The target is a YqcC-like domain-containing protein from an unclassified Halothiobacillus, and the sequence here may be just one domain of it. The site is mostly helical: one stretch mixes acidic and basic side chains, while a neighbouring patch offers more hydrophobic surface.

Target sequence: MGGAIMASKTPSASELFSLLDEIAHILREIGLNTERPTDAAMASTAPFCFDTLAFHAWLEWVFLPRMQQTIEQERNLAAPCNIAPLAEYQFATYAEPTHHLLALLTELDTQINAYFHLPMENQK

The starting binder is a 116-residue nanobody: EVKLVESGGGLVQPGGSLRLSCAASGSSVRISYMGWYRQTPGKQRDLVADITRRGSARYGDSVKGRFTISRDNTKNTVYLQMNSLKPEDTAVYYCYGYVNPDRDYWGQGTQVTVSS

A model of the two together, with the target as the first chain:
Amino acid sequence: MGGAIMASKTPSASELFSLLDEIAHILREIGLNTERPTDAAMASTAPFCFDTLAFHAWLEWVFLPRMQQTIEQERNLAAPCNIAPLAEYQFATYAEPTHHLLALLTELDTQINAYFHLPMENQK
Amino acid sequence: EVKLVESGGGLVQPGGSLRLSCAASGSSVRISYMGWYRQTPGKQRDLVADITRRGSARYGDSVKGRFTISRDNTKNTVYLQMNSLKPEDTAVYYCYGYVNPDRDYWGQGTQVTVSS
Repeated sequence: MGGAIMASKTPSASELFSLLDEIAHILREIGLNTERPTDAAMASTAPFCFDTLAFHAWLEWVFLPRMQQTIEQERNLAAPCNIAPLAEYQFATYAEPTHHLLALLTELDTQINAYFHLPMENQK
Repeated sequence: EVKLVESGGGLVQPGGSLRLSCAASGSSVRISYMGWYRQTPGKQRDLVADITRRGSARYGDSVKGRFTISRDNTKNTVYLQMNSLKPEDTAVYYCYGYVNPDRDYWGQGTQVTVSS
């Protein structure tokens, strides 16, 4: 079985779920997990719920579950995933050690876009 | 329902070793990450170790270098190899499993006693 590593550029759904698990794990590890927000706060129409949720709460309660559901239900994304630049901007003022979390979100952008056959967005 | 079943606890002399196992019984639910916490009477449960499905492991400071966590995803089972045991490792050890997005599961605990 020497050919197991060929054509590994498109991740499987299982590999994406494992990456989402890593992100959920590190949020708890560094103390950025929260209590569940209200349904009203999570239903905000502002981008990333910026008017009602801290960025890390939006990640935990809106972004991660929605992405998991999208993959589980085999739905399409409307646009490429490009969460890492936003995360880098938001985490700049965090006291918590977010460098590994940012690295995982950067990997997530790459893996999600490869999975859905979408172009990688600008890295800035 | 996820049911976590621990095994492998017991009495051991200082410097000895034990291996704990924890299996998710009767469940097809994908366990996001698994681990072990320990508790002594009157204190909070402290992280001993946990491990993600990708194998990223994390350890409490007091056990680094002595304990090793591993995971078999096909069996939904986590293992804790405890070496160079000390009396302060005496505690009830609880298996812990997390299922995204916010479900926590705990085992009933297994006693580990390190004494002469």

Nothing here is measured in a lab; every structure and every outcome is a computer prediction. Numbering is sequential along each chain, with no antibody scheme applied.

At the start, the nanobody's CDR1 meets the target's F17, D21, H25 and R28. CDR2 lies over E22, H25 and E29 and also reaches S18, L19 and E107, while CDR3 touches D21, R28 and W61. Each mutant carries one swap in the nanobody and is compared with the incumbent, the best design up to that point.

T52->G, in CDR2, is predicted to destabilize the complex severely. The threonine hydrogen-bonds to the target's E22 and rests against both E22 and H25. Glycine has no side chain to fill that space and makes the backbone more flexible, either of which could hurt. The mutant has no reliable docked structure, so the starting design stays.

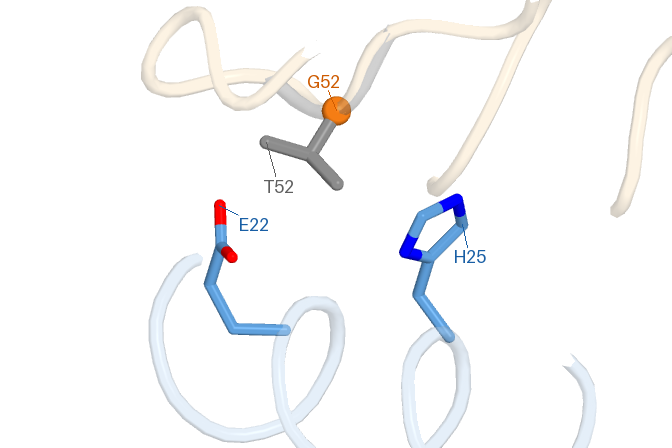
T52->G laid onto the earlier pose near target E22 and H25, with the old side chain in gray, the new residue in orange and the target in blue. Each close-up shows one of several predicted models, with close polar atoms joined by dashes; the text follows the consensus of the predictions, so the two can differ.

With D50->Y, also in CDR2, the nanobody is far less likely to bind, by the model. The aspartate makes a hydrogen bond to the target's H25, and tyrosine replaces that short, negative side chain with a large neutral ring. The model cannot place this mutant convincingly, so lost charge and added bulk both remain possible causes.

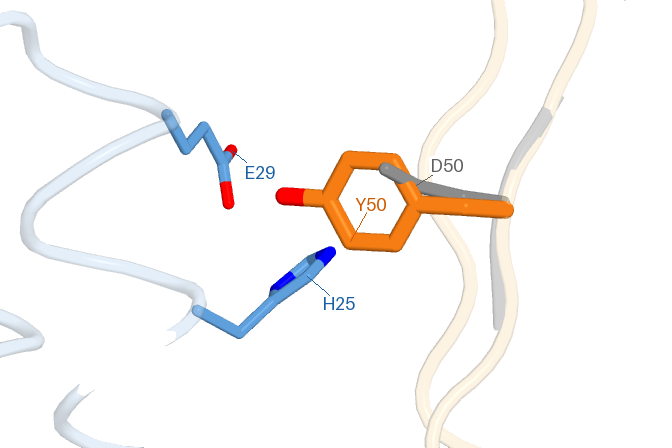
D50->Y laid onto the earlier pose, beside target H25 and E29.

T52->S is predicted to bind much worse. Serine keeps a hydroxyl that could in principle reach the target's E22, yet no dependable binding mode emerges. Since serine is threonine minus a methyl group, I infer that the branched shape against E22 and H25 supplies something a hydroxyl alone cannot.

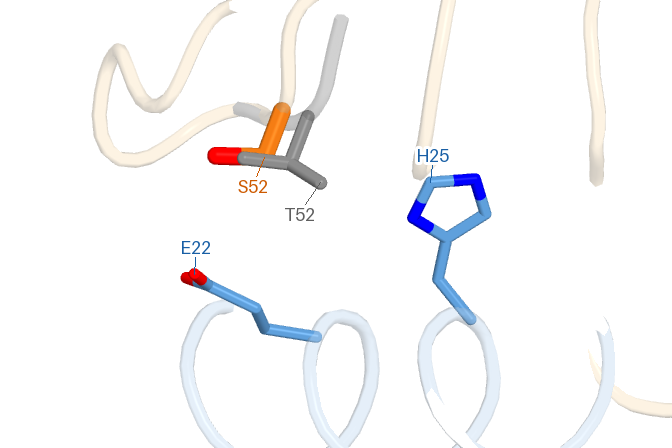
T52->S with target E22 and H25.

In CDR1, S32->N underperforms badly in silico. The serine sits directly against the target's D21 and hydrogen-bonds to it. Asparagine can donate hydrogen bonds too, but its amide is larger and reaches farther, so it may not fit such close quarters. That remains a guess, because the mutant's placement is uncertain.

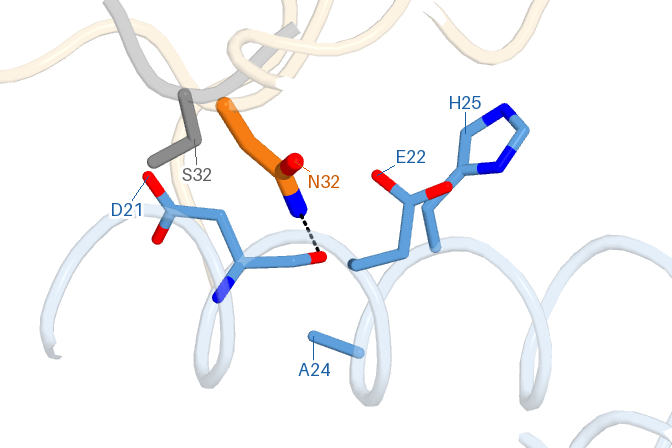
S32->N with target D21, E22, A24 and H25.

Y96->G, at the base of CDR3, is predicted to weaken binding drastically. The tyrosine hydrogen-bonds to the target's R28, and without it the model finds no trustworthy arrangement. Glycine removes a whole aromatic ring along with the hydroxyl, so the damage may come from lost support for the nanobody's own loop. The starting design is still the incumbent.

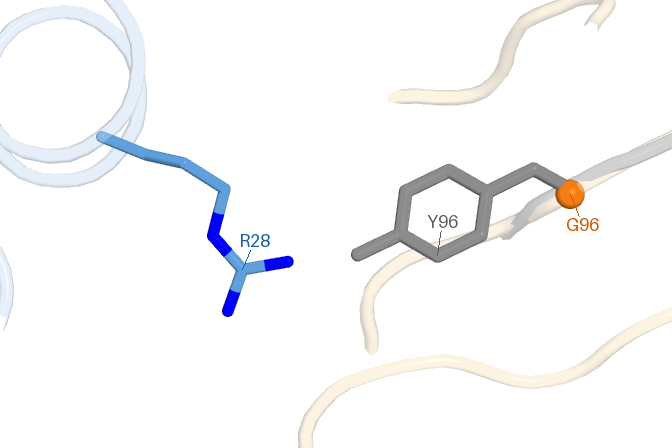
Y96->G laid onto the earlier pose, next to target R28.

Farther along CDR3, N100->H is predicted to stabilize the complex. The asparagine has one hydrogen bond, to the target's D21. Histidine gives that up and instead lies against A24, E60, L64 and P65, with a hydrogen bond to the backbone of E60. A flat ring with polar nitrogens plausibly suits this patch, as it can cover nonpolar surface and still satisfy a backbone group. H100 is carried forward.

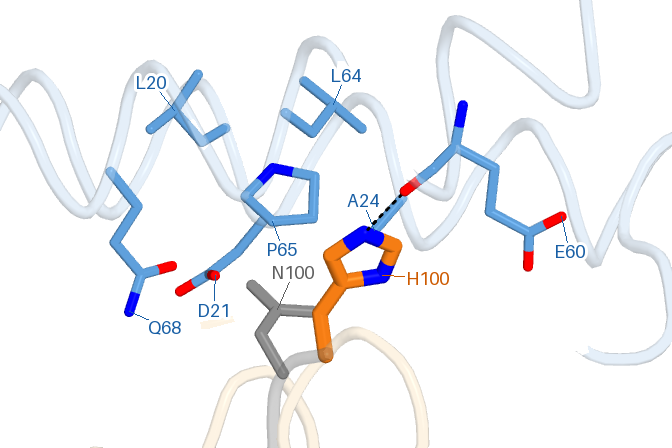
N100->H with target residues including D21, A24, E60, L64 and P65.

On that new incumbent, D50->N is predicted to bind far worse. Asparagine is about the size of aspartate and keeps the hydrogen bond to the target's H25, but the nanobody's R58 loses its contacts with H25 and R28. Taken with the tyrosine result, this points to the negative charge. A carboxylate here may offset the positive charges of the binder's R58 and the target's R28, which a neutral amide cannot do.

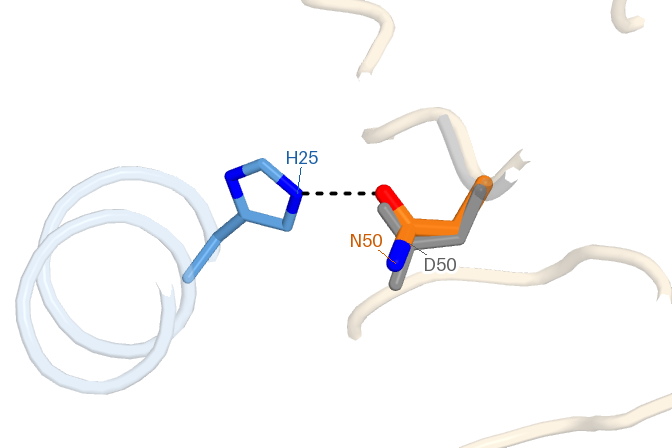
D50->N with target H25.

T52->Y makes the nanobody much less likely to bind, by the model. The threonine's contacts with the target's E22 and H25 give way to no well-defined complex at all. With both smaller residues and now a much larger one faring poorly, the likeliest reading is a snug space that must be filled but has no room for a ring.

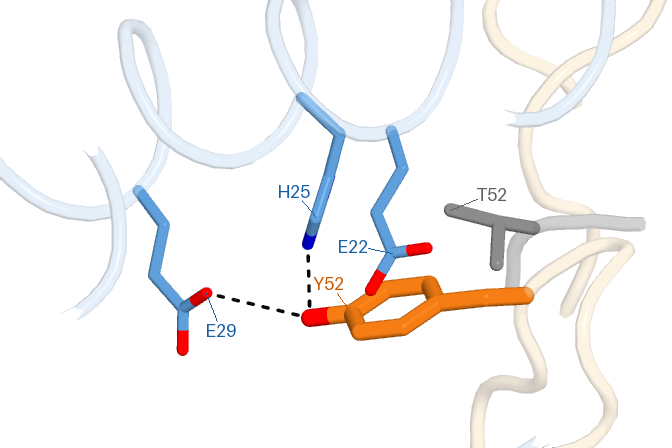
T52->Y with target E22, H25 and E29.

The CDR2 swap R58->L outperforms the incumbent in silico. The arginine leans on the target's H25 and R28, which puts two positive charges close together. Leucine is neutral and settles against E29, and the nanobody's D50 now forms a salt bridge with R28. Relief of the repulsion, along with that new pairing, probably explains the gain.

The binder's Y96 loses its hydrogen bond to R28 in this mutant, and its Y98 also loses contact with R28. That suggests the earlier Y96 result reflects more than one missing bond. L58 joins H100 in the incumbent.

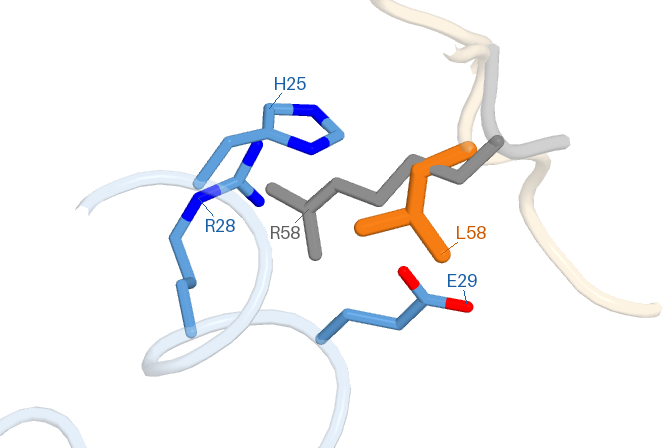
R58->L with target H25, R28 and E29.

Back in CDR1, Y33->D is predicted to destabilize the complex heavily. The tyrosine lies across the target's H25 and R28 and hydrogen-bonds to R28. Aspartate still touches H25 and even forms a salt bridge with R28, but it no longer packs against that arginine. Apparently a charge pair cannot replace the broad surface of a ring here, especially with the binder's D50 already paired to R28.

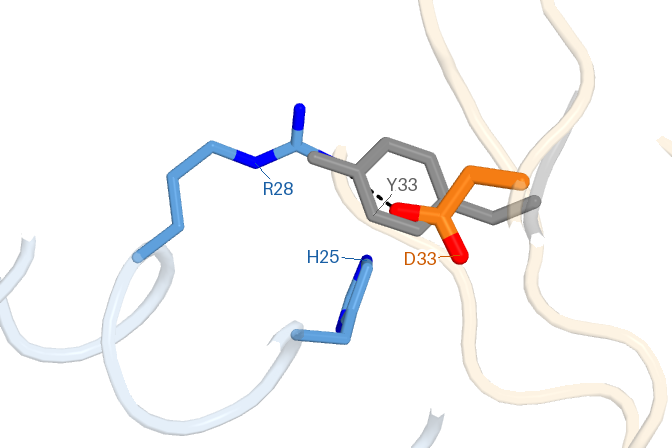
Y33->D with target H25 and R28.

L58->S leaves predicted binding about where it is. Serine trades the leucine's packing on the target's E29 for hydrogen bonds to H25 and E29, while the binder's D50 ends up near the like-charged E29. These effects may cancel. Since two quite different neutral residues do equally well, the earlier gain at this position probably comes from removing arginine. The incumbent keeps L58.

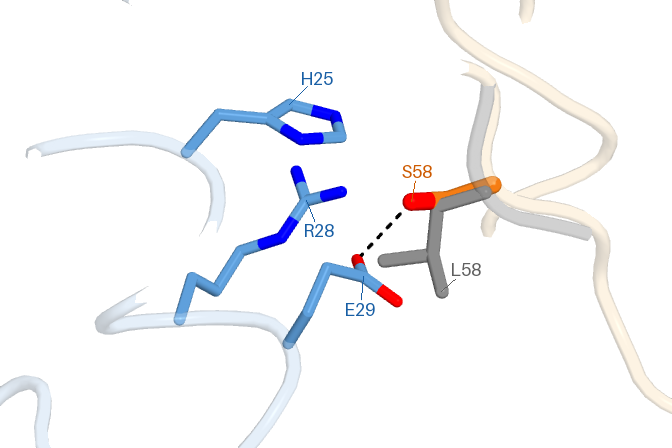
L58->S with target H25, R28 and E29.

Y33->F performs on a par with the incumbent in silico. Without the hydroxyl, the hydrogen bond to the target's R28 goes, but the ring stays on H25 and R28 and also touches D21 and A24. This supports the idea that the aromatic surface does most of the work. With no gain to show, tyrosine stays.

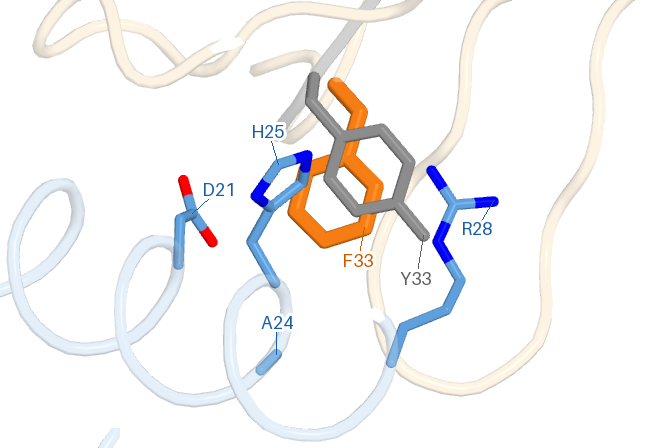
Y33->F with target D21, A24, H25 and R28.

The CDR1 swap R30->Y is predicted to weaken binding. In the incumbent, the arginine rests on the target's F17, forms a salt bridge with D21 and hydrogen-bonds to Q68. Tyrosine keeps the F17 contact and both packs against and hydrogen-bonds to D21, but it lacks the charge and misses Q68. A long, positive side chain seems a better match beside this acidic residue, and R30 is retained.

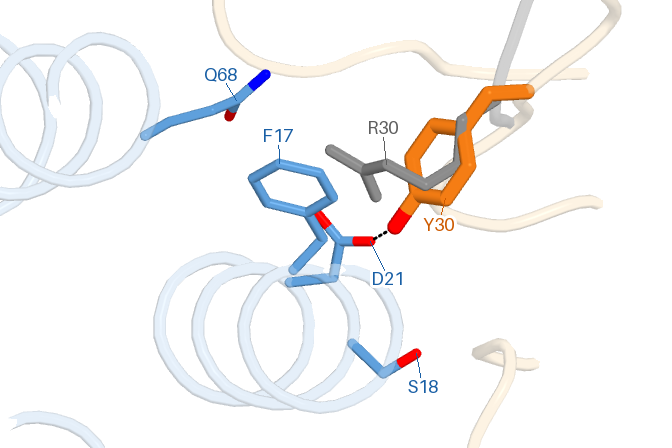
R30->Y with target F17, S18, D21 and Q68.

With Y33->W, the nanobody is more likely to bind, by the model. Tryptophan spans the target's A24, H25 and R28, adding A24 to what tyrosine covers. The hydrogen bond to R28 is lost, as is the packing of the binder's D102 on the target's W61. Phenylalanine also reaches A24 without a gain, so the contacts alone do not explain the improvement; the larger indole may simply cover the histidine and arginine more fully. W33 is carried forward with L58 and H100.

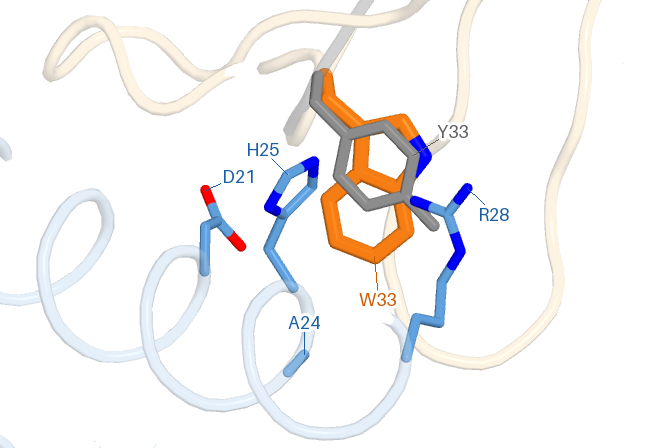
Y33->W with target D21, A24, H25 and R28.

The reversion H100->N has no clear effect on predicted binding. Histidine's contacts with the target's A24 and E60, including the backbone hydrogen bond, are exchanged for the original hydrogen bond to D21, and the binder's D102 returns to W61. So histidine's earlier advantage seems to depend on the rest of the design. With W33 and L58 present it is no longer evident, perhaps partly because the tryptophan also covers A24. The incumbent keeps H100.

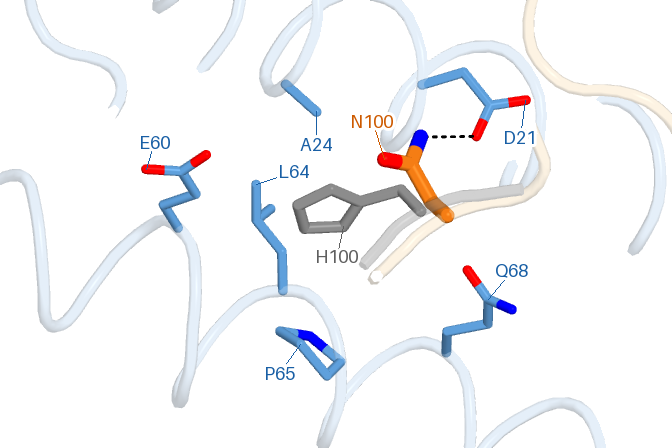
H100->N with target D21, A24, E60, L64, P65 and Q68.

T52->V is predicted to bind about as well as the incumbent. Valine has threonine's branched shape with a methyl in place of the hydroxyl, so it keeps the packing on the target's E22 and H25 and loses the hydrogen bond. E22 meanwhile gains a salt bridge from the binder's R54 and packing from its S56. Although the background has changed since the other swaps here, all of them fit the inference that size and branching matter more than the hydroxyl. T52 stays.

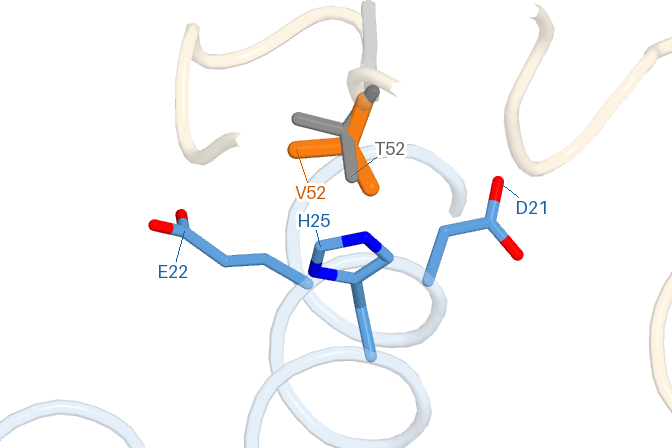
T52->V with target D21, E22 and H25.

D102->G, in CDR3, neither stabilizes nor destabilizes the predicted complex appreciably. In the incumbent the aspartate only grazes the target's R36, and glycine only brushes W61. This side chain appears to sit at the rim and contribute little, so the incumbent is unchanged.

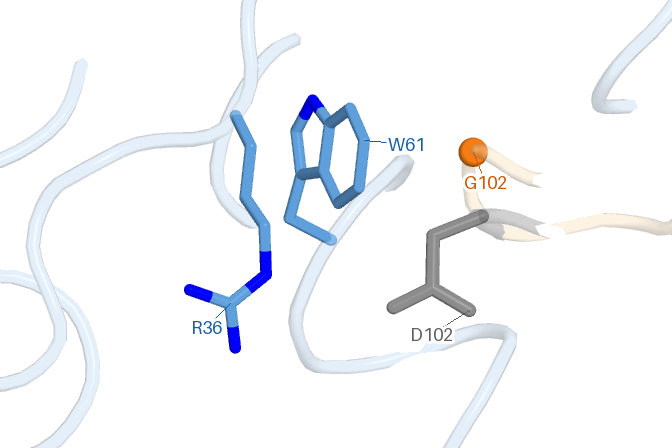
D102->G with target R36 and W61.

The best design overall carries Y33->W, R58->L and N100->H. It is predicted to bind far better than the starting nanobody, and its modelled interface is a confident one.

Final sequence: EVKLVESGGGLVQPGGSLRLSCAASGSSVRISWMGWYRQTPGKQRDLVADITRRGSALYGDSVKGRFTISRDNTKNTVYLQMNSLKPEDTAVYYCYGYVHPDRDYWGQGTQVTVSS

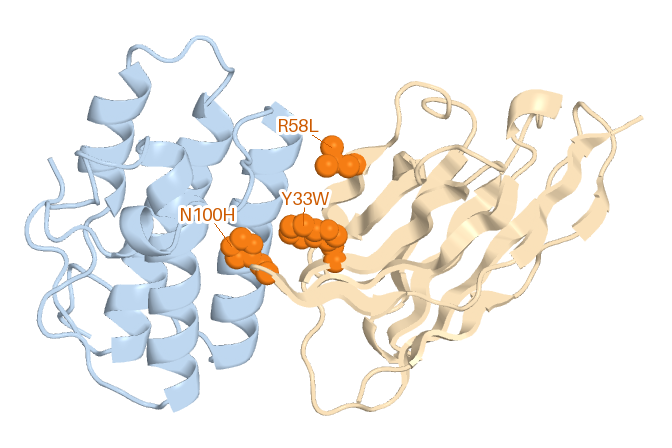
The whole final complex, with the target in pale blue, the nanobody in pale orange and the side chains that differ from the start as orange spheres.

What the predictions favor is a close fit along the target helix from D21 to E29, centred on H25 and R28. The binder does best with a large aromatic at 33, preferably tryptophan, lying over A24, H25 and R28, and an aspartate at 50 to hydrogen-bond with H25 and pair with R28. Position 52 calls for a small branched residue, threonine or valine, against E22 and H25. Position 58 prefers a neutral side chain such as leucine or serine.

Around that core, the model supports keeping the small serine at 32 against D21, arginine at 30 over F17, and tyrosine at 96, though each rests on a single swap. Histidine at 100 helps in one background and ties with asparagine in another, while 102 tolerates glycine. The binder's R54 and S56 contact E22, and R54 also pairs with E107, but neither position is tested.

The things to avoid, by these predictions, are a positive charge at 58 beside the target's R28, losing the negative charge at 50, shrinking or greatly enlarging 52, enlarging 32, and stripping the ring from 33 or 96, even when the replacement at 33 offers a salt bridge.